Designing a minibinder against a DUF4276 family protein

A tryptophan on the target's C-terminal helix was the landmark of this site, with leucines and phenylalanines nearby. The target was a DUF4276 family protein from Gammaproteobacteria, possibly a single domain of it, and the binder had 76 residues and three helices. All structures and binding effects here were computed rather than measured, so they may be mistaken.

Target sequence: MYEFEALLFSDNEKMAAGLGTYKDWIDAVLSEFDDIETINNSKETAPSRRIKKHVPQYGKVQHAPLILKQIGLTKIKSKCQGFNDWLTQLENLSK

Starting binder: QFKMSKLARLLIAGAAAYFSSSKKSSKKLNKKVLKVLKKHIPKMSKEEIFDAMAEEAVQFEELTAEEFIELLDEAE

Co-folded model of the target and the binder:
Amino acid sequence: MYEFEALLFSDNEKMAAGLGTYKDWIDAVLSEFDDIETINNSKETAPSRRIKKHVPQYGKVQHAPLILKQIGLTKIKSKCQGFNDWLTQLENLSK
Amino acid sequence: QFKMSKLARLLIAGAAAYFSSSKKSSKKLNKKVLKVLKKHIPKMSKEEIFDAMAEEAVQFEELTAEEFIELLDEAE
Repeated sequence: MYEFEALLFSDNEKMAAGLGTYKDWIDAVLSEFDDIETINNSKETAPSRRIKKHVPQYGKVQHAPLILKQIGLTKIKSKCQGFNDWLTQLENLSK
Repeated sequence: QFKMSKLARLLIAGAAAYFSSSKKSSKKLNKKVLKVLKKHIPKMSKEEIFDAMAEEAVQFEELTAEEFIELLDEAE
């Protein structure tokens, strides 16, 4: 996962609704990748660049945190096993 | 005092290092990140960790390797 914003792709409907955009381009990205955690490894193809291309008014500060909370951790864990594994390690480390 | 904003920065940087851990250099970096986090992280559920990361992700999207190392050294 190159950017934390890759997690937005965990729920195409809530991502589209939160960004005020159509699902079609989101679905196209999801069809291109078997695993959303592999969505890109470069600045040109980063999740944030893909969003900005289709939603020019996209504000990372304004949109991403709210949408991620709307999607919810349960859905994100189901789509992002690597992220869930990381969270498990951190939870086990926490005092 | 270890601030929540610094903790969130470490969580985000640690996630990036973890997901890059297919390379051997990333494995060593991930071990260092976990060691520093173990020292500073308070008791947190997965949901609390996620919320902290989500709230701070917007400020720290592109740390250079040098910036990340400096953050780890500061937290040690």

At the start, binder helices 1 and 2 gathered around that tryptophan, W86, while helix 3 lay across target F4, L68, L73 and F83. Each design was compared with the parent sequence, meaning the best one so far. Changes always refer to the binder.

The first design was A15P/I49L. In helix 1, A15 had rested on target W86, and in helix 3, I49 had touched target L87, L90 and E91. It ranked about the same as the parent sequence. P15 kept W86 and reached M1, while L49 kept L90 and E91 but not L87. Both sites stayed nonpolar, which may explain the tolerance, although proline usually strains a helix.

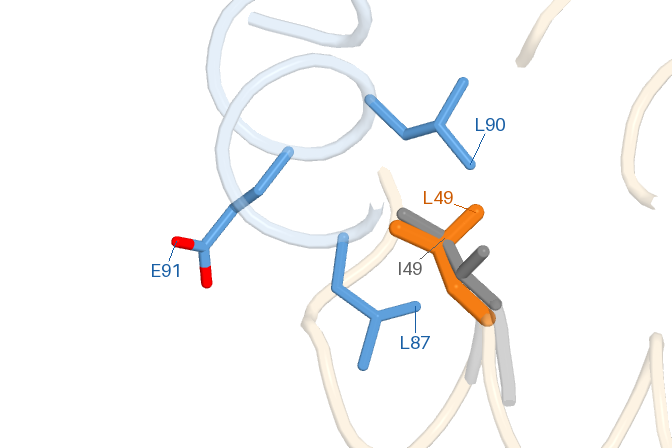
I49L beside target L87, L90 and E91, with the old side chain gray, the new one orange and target residues blue. Dashes in these pictures mark polar contacts in a single prediction; the text counts only contacts that most of the models share.

D51Q/A54Y altered helix 3, where D51 had grazed target K69 and A54 had touched target F4. The ranking hardly moved. Q51 found no lasting partner, and Y54 lay against target P65, L68 and K69 instead of F4. There was apparently room for a ring, but no net benefit.

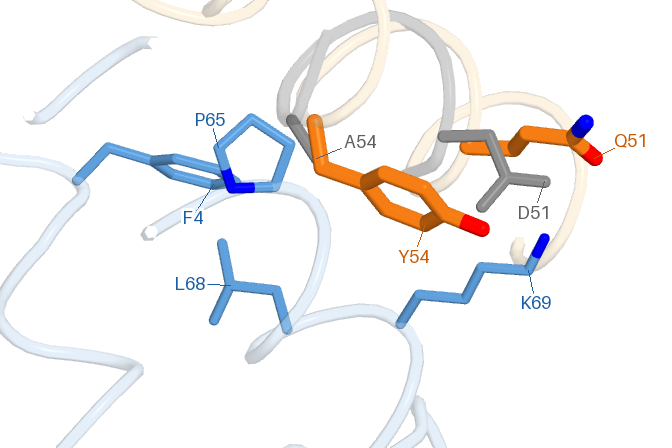
A54Y and D51Q near target F4, P65, L68 and K69.

V33I/A54H paired a helix 2 position lacking steady target contact with the same alanine beside target F4. This one also ranked level with the parent sequence. I33 stayed off the target, and H54 touched target F4, P65 and L68. Wider contact alone was evidently not enough.

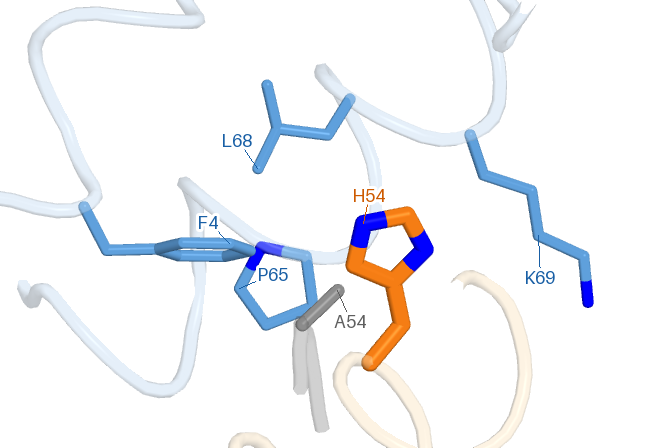
A54H with target F4, P65, L68 and K69.

D51Y/A54Y put tyrosines in place of the aspartate near target K69 and the alanine on target F4. It ranked far worse, and no reliable binding arrangement emerged. Since Y54 had been tolerated alongside Q51, suspicion fell on Y51, perhaps because two large rings crowded this stretch of helix.

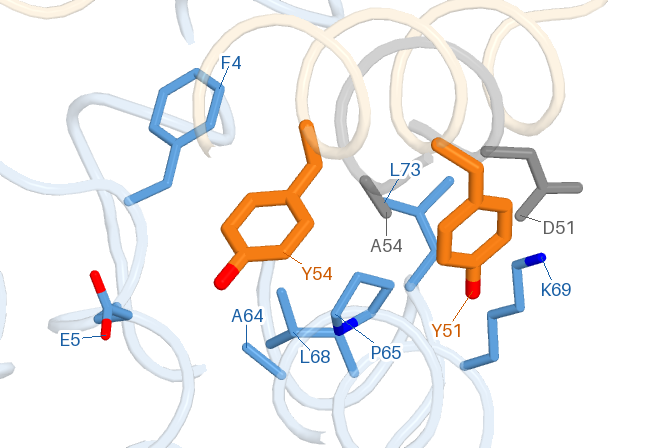
A54Y and D51Y amid target residues including F4, P65, L68, K69 and L73.

In L37V/I49D, the helix 2 leucine had only brushed target L90, whereas I49 had sat against target L87, L90 and E91. The design ranked much worse and could not be placed on the target with confidence. An aspartate between leucines and a glutamate would face both burial and charge repulsion, making it the likelier cause, though V37 was not tested separately.

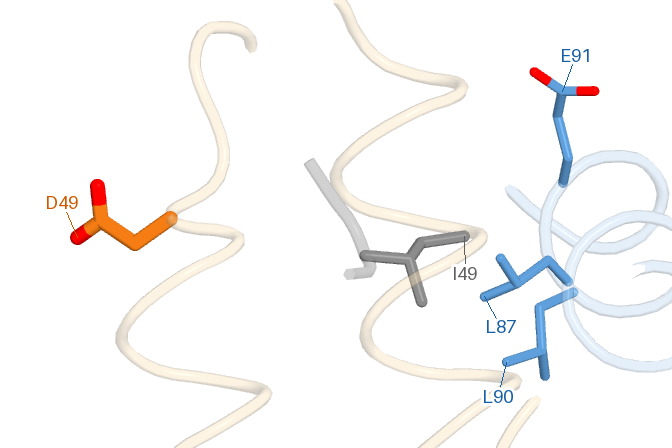
I49D, overlaid on the earlier design's pose, beside target L87, L90 and E91.

Next came F19M/E47P. F19 in helix 1 had covered target M1, G82 and F83, and E47 near the start of helix 3 had touched target L73. The ranking was essentially unchanged. M19 held G82 and F83 and traded M1 for Y2, while P47 still met L73. Methionine probably supplied a similar greasy surface, and a helix's first turn often accepts proline.

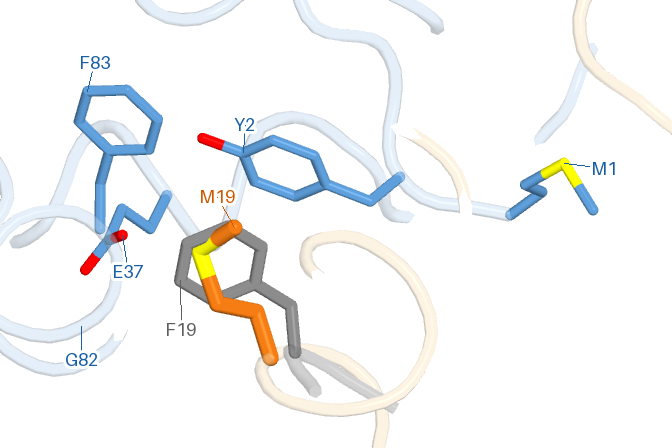
F19M among target M1, Y2, E37, G82 and F83.

L11R/P42L replaced a helix 1 leucine that leaned on target L90 and a loop proline that skimmed target S94 and K95. It ranked worse. R11 made no steady contact, L42 remained marginal, and binder Y18 and L34 both left target W86. Disturbed packing around the tryptophan was a plausible cause, but either change could have produced it.

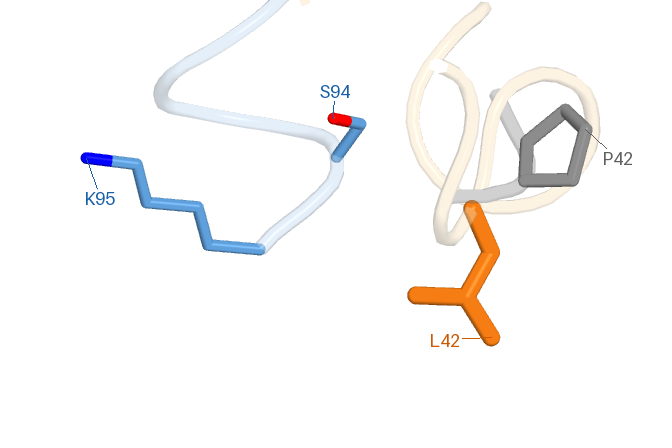
P42L next to target S94 and K95.

With K43H/A54M, the old residues were a loop lysine against target K95 and the alanine on target F4. There was no real difference in rank. H43 formed a backbone-to-backbone hydrogen bond with target S94, and M54 reached target P65, L68 and K69. Like tyrosine, it seemed merely to exchange F4 for other partners.

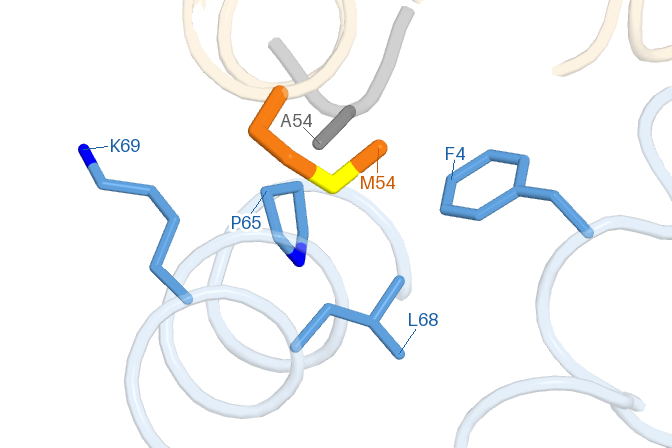
A54M with target F4, P65, L68 and K69.

L11K/A15G removed the helix 1 side chains touching target L90 and W86, respectively. The result ranked alongside the parent sequence. K11 had no stable partner and G15 scarcely reached W86, but binder V58 gained target F4 and binder Q59 gained target V61, possibly compensating. A positive charge at 11 was therefore tolerable in this setting.

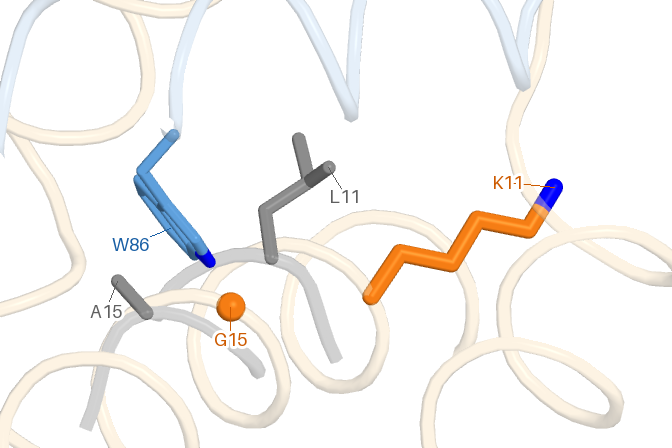
A15G and L11K near target W86, with the old binder overlaid on the new pose.

A54I/E61D changed the alanine on target F4 and a loop glutamate that formed a salt bridge with target K60. Again the rank held steady. I54 contacted target P65, L68 and K69 but not F4, and the shorter D61 lost the bridge, suggesting that this ion pair was dispensable.

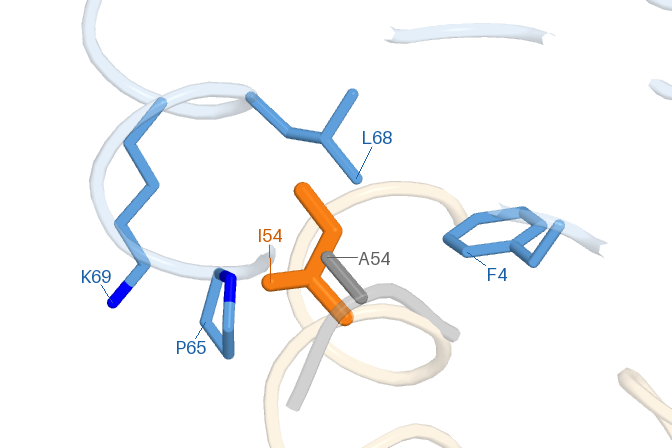
A54I beside target F4, P65, L68 and K69.

In M44F/F50A, the loop methionine had made a backbone hydrogen bond to target S94, and F50 in helix 3 had nestled among target F4, L68, L73, I76 and F83. The design ranked far worse, with no trustworthy model of the complex. Alanine would leave that hydrophobic pocket largely empty, the most natural explanation, although F44 may have contributed.

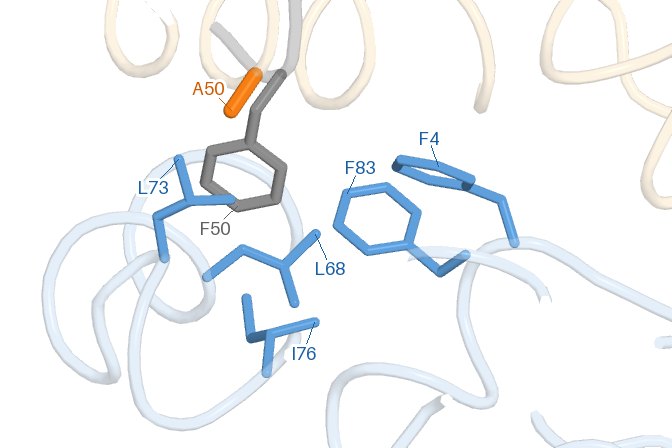
F50A among target F4, L68, L73, I76 and F83.

F19I/A54V put beta-branched residues in place of the ring on target M1, G82 and F83 and the alanine on target F4. It ranked better and became the parent sequence. I19 touched target E37, G82 and F83, and binder Y18 picked up target D85. V54 kept F4 while adding P65, L68 and K69, a combination none of the larger replacements had shown. Valine may have been just the size to span that patch, but the gain belonged to the pair.

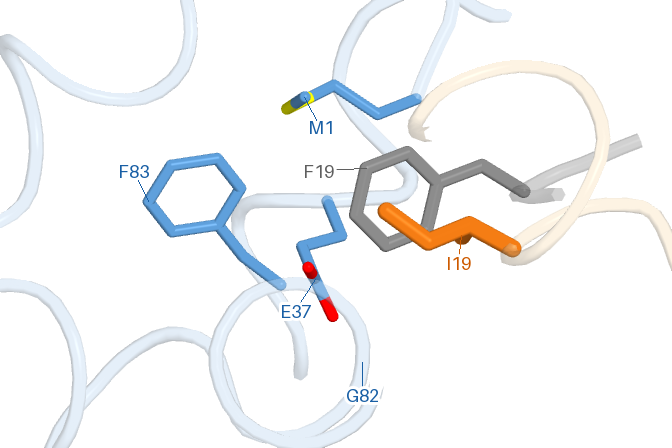
F19I with target M1, E37, G82 and F83.

I19F/M44Y restored phenylalanine where I19 had met target E37, G82 and F83, and replaced the methionine whose backbone bonded to target S94. This ranked worse than the new parent sequence. The binder shifted, F19 moved onto target W86, and binder Y18 lost both D85 and W86, while Y44 kept the backbone bond. The result hinted that I19 mattered, with Y44 clouding the comparison.

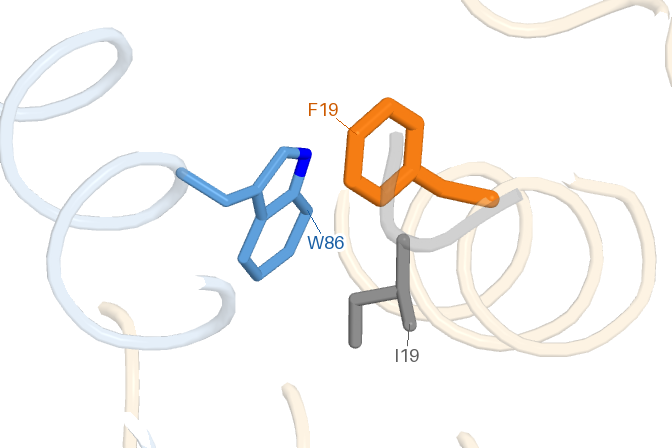
I19F near target W86, with the old binder overlaid on the new pose.

L37K/S45Y changed a leucine that by then lay against target W86 and a loop serine at the fringe of target E91. A much worse ranking followed. K37 made no lasting contact, Y45 stayed peripheral, and the binder moved, separating its Y18 from target D85. Putting a charge into the nonpolar surroundings of W86 was the more probable problem.

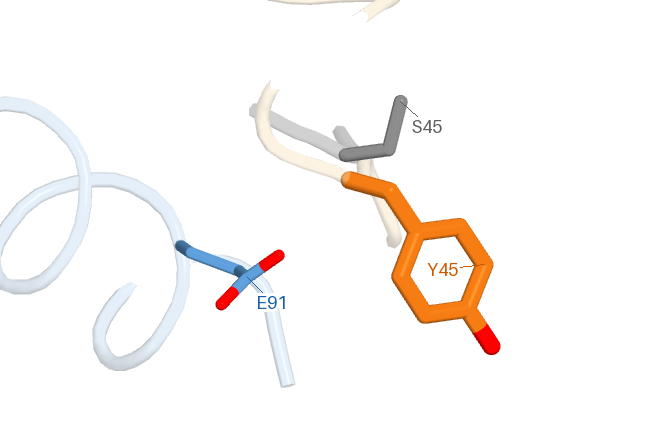
S45Y beside target E91.

L11A/A16I rearranged bulk along helix 1. L11 had touched target L90 and made a backbone hydrogen bond with W86, and A16 had just reached target M1. The design ranked worse. A11 lost its contacts, I16 pressed against target F4 and W86, and the binder shifted, taking its L34 off W86. The added bulk at 16 may have pushed the helix out of place as support at 11 disappeared.

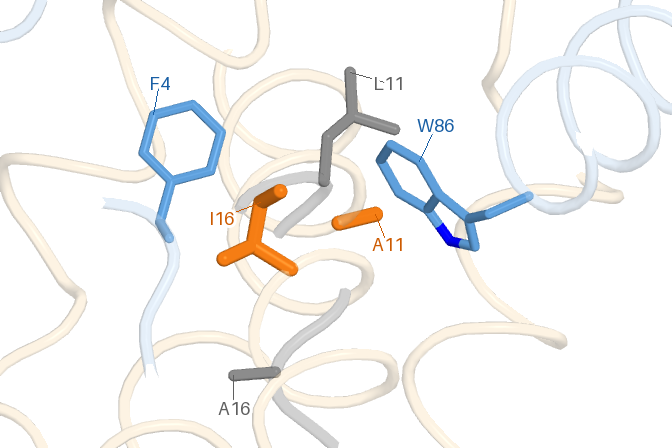
A16I and L11A near target F4 and W86, with the old binder overlaid on the new pose.

Then came L34M/K46L. L34 in helix 2 had touched target W86. K46 in helix 3 had lain along target L87, T88 and E91, hydrogen bonding to N84, T88 and, through the backbone, E91, but it was also near the positively charged target K77. The pair ranked better and was carried forward. M34 stretched across target W86, Q89, L90 and L93, L46 met target L73, L87 and E91, and binder N30 gained hydrogen bonds to W86 and Q89. Broader nonpolar coverage and relief of repulsion presumably outweighed the lysine's lost bonds.

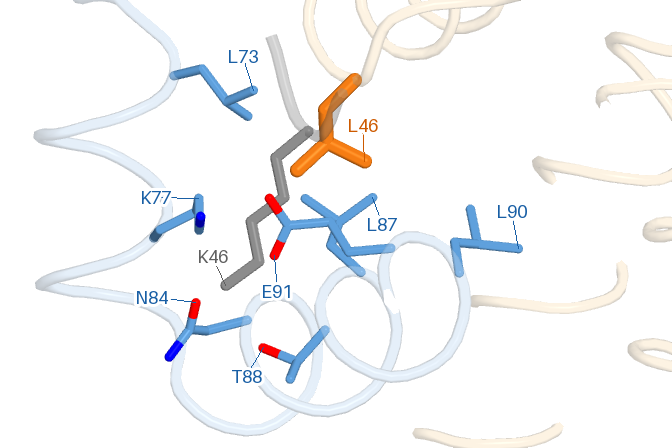
K46L amid target L73, K77, N84, L87, T88, L90 and E91.

P42K/A57G altered the loop proline, which had no steady target contact, and a helix 3 alanine resting on target F4. It ranked far worse than the updated parent sequence. K42 and G57 only grazed target S94 and F4, respectively, and in the shifted complex binder L11 and Y18 lost target W86. Both changes could loosen the backbone, so this design alone could not separate them.

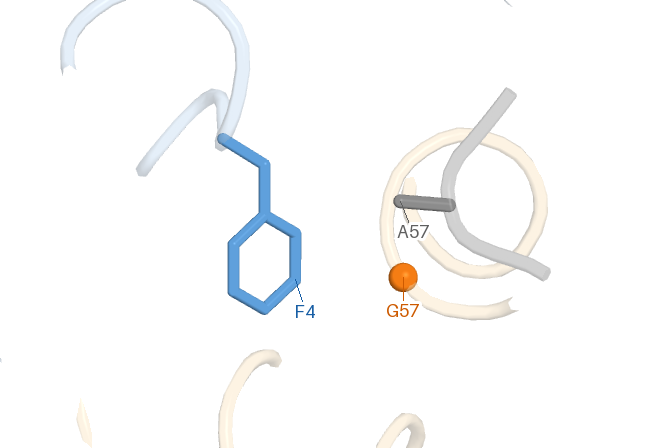
A57G beside target F4.

A57G/E61D took the same methyl group away from target F4 and shortened binder E61, which no longer had a regular partner. This combination ranked better and became the parent sequence. G57 was clear of the target and D61 only brushed target K60. However, binder I12 and V58 gained target F4, which binder F50 lost, and binder F60 made a backbone hydrogen bond to K60. Glycine may have let the end of helix 3 settle differently, though neither change was isolated. Its success here also pointed to P42K in the preceding setback.

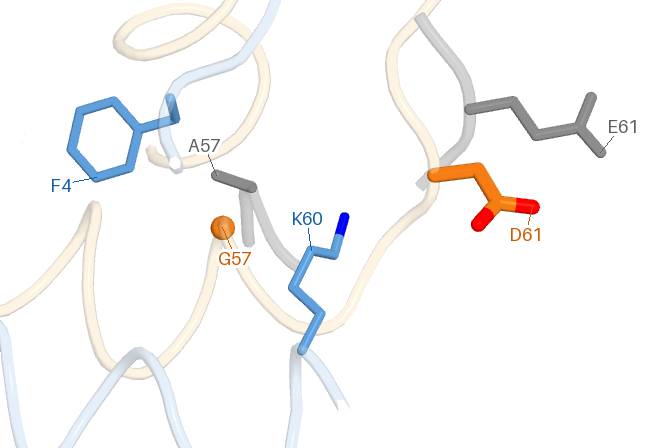
A57G and E61D with target F4 and K60.

P42K/M53A replaced the proline, still without a target partner, and the helix 3 methionine lying on target F4 and F83. The design ranked far worse. K42 stayed off the target, while A53 lost F83 and hardly reached F4. A cavity beside those rings seemed likely, but both designs containing P42K had dropped sharply, so an altered loop could also have been responsible.

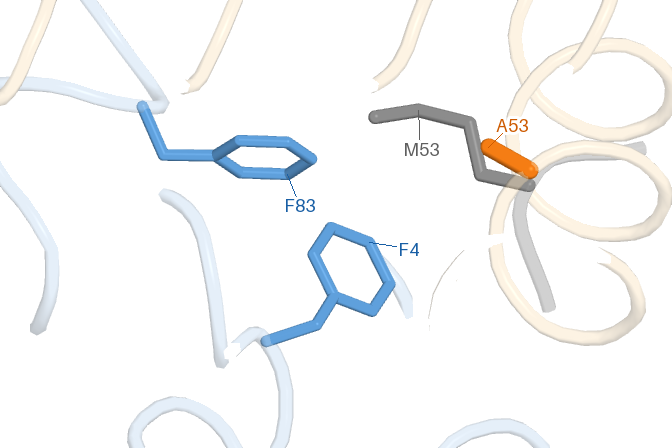
M53A with target F4 and F83.

The best design overall carried F19I/L34M/K46L/A54V/A57G/E61D. It ranked far better than the starting binder, and its interface was predicted with confidence.

Final binder: QFKMSKLARLLIAGAAAYISSSKKSSKKLNKKVMKVLKKHIPKMSLEEIFDAMVEEGVQFDELTAEEFIELLDEAE

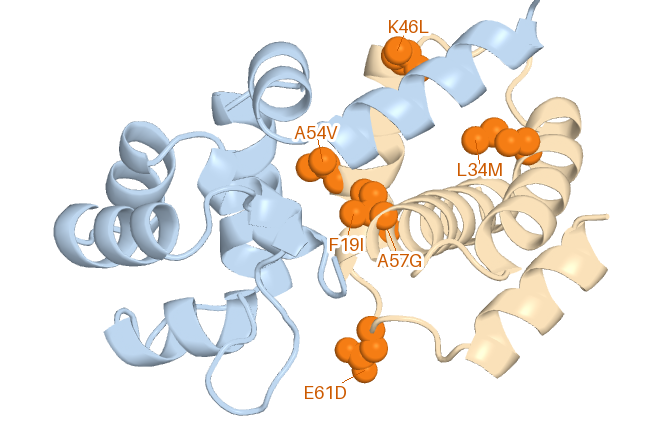
The whole final complex, with the target pale blue, the binder pale orange and side chains that differ from the start as orange spheres.

Taken together, the predictions favored a mostly hydrophobic interface in two adjoining regions. Around target W86 and L90, they favored leucines at binder 11 and 37, a flexible methionine at 34 and an aliphatic residue at 49, with binder Y18 and N30 providing hydrogen bonds at the rim. Across target F4, L68, L73 and F83, they favored a large ring at binder 50, methionine at 53 and a compact valine at 54. Isoleucine at 19, leucine at 46 near target K77, and glycine at 57 with aspartate at 61 completed the preferred set.

The predictions argued against charges at binder 37 or 49, trimming 50 or 53 to alanine, extra bulk at 16, tyrosines at both 51 and 54, and replacing P42. Because changes always came in pairs, each single-position preference remained an inference.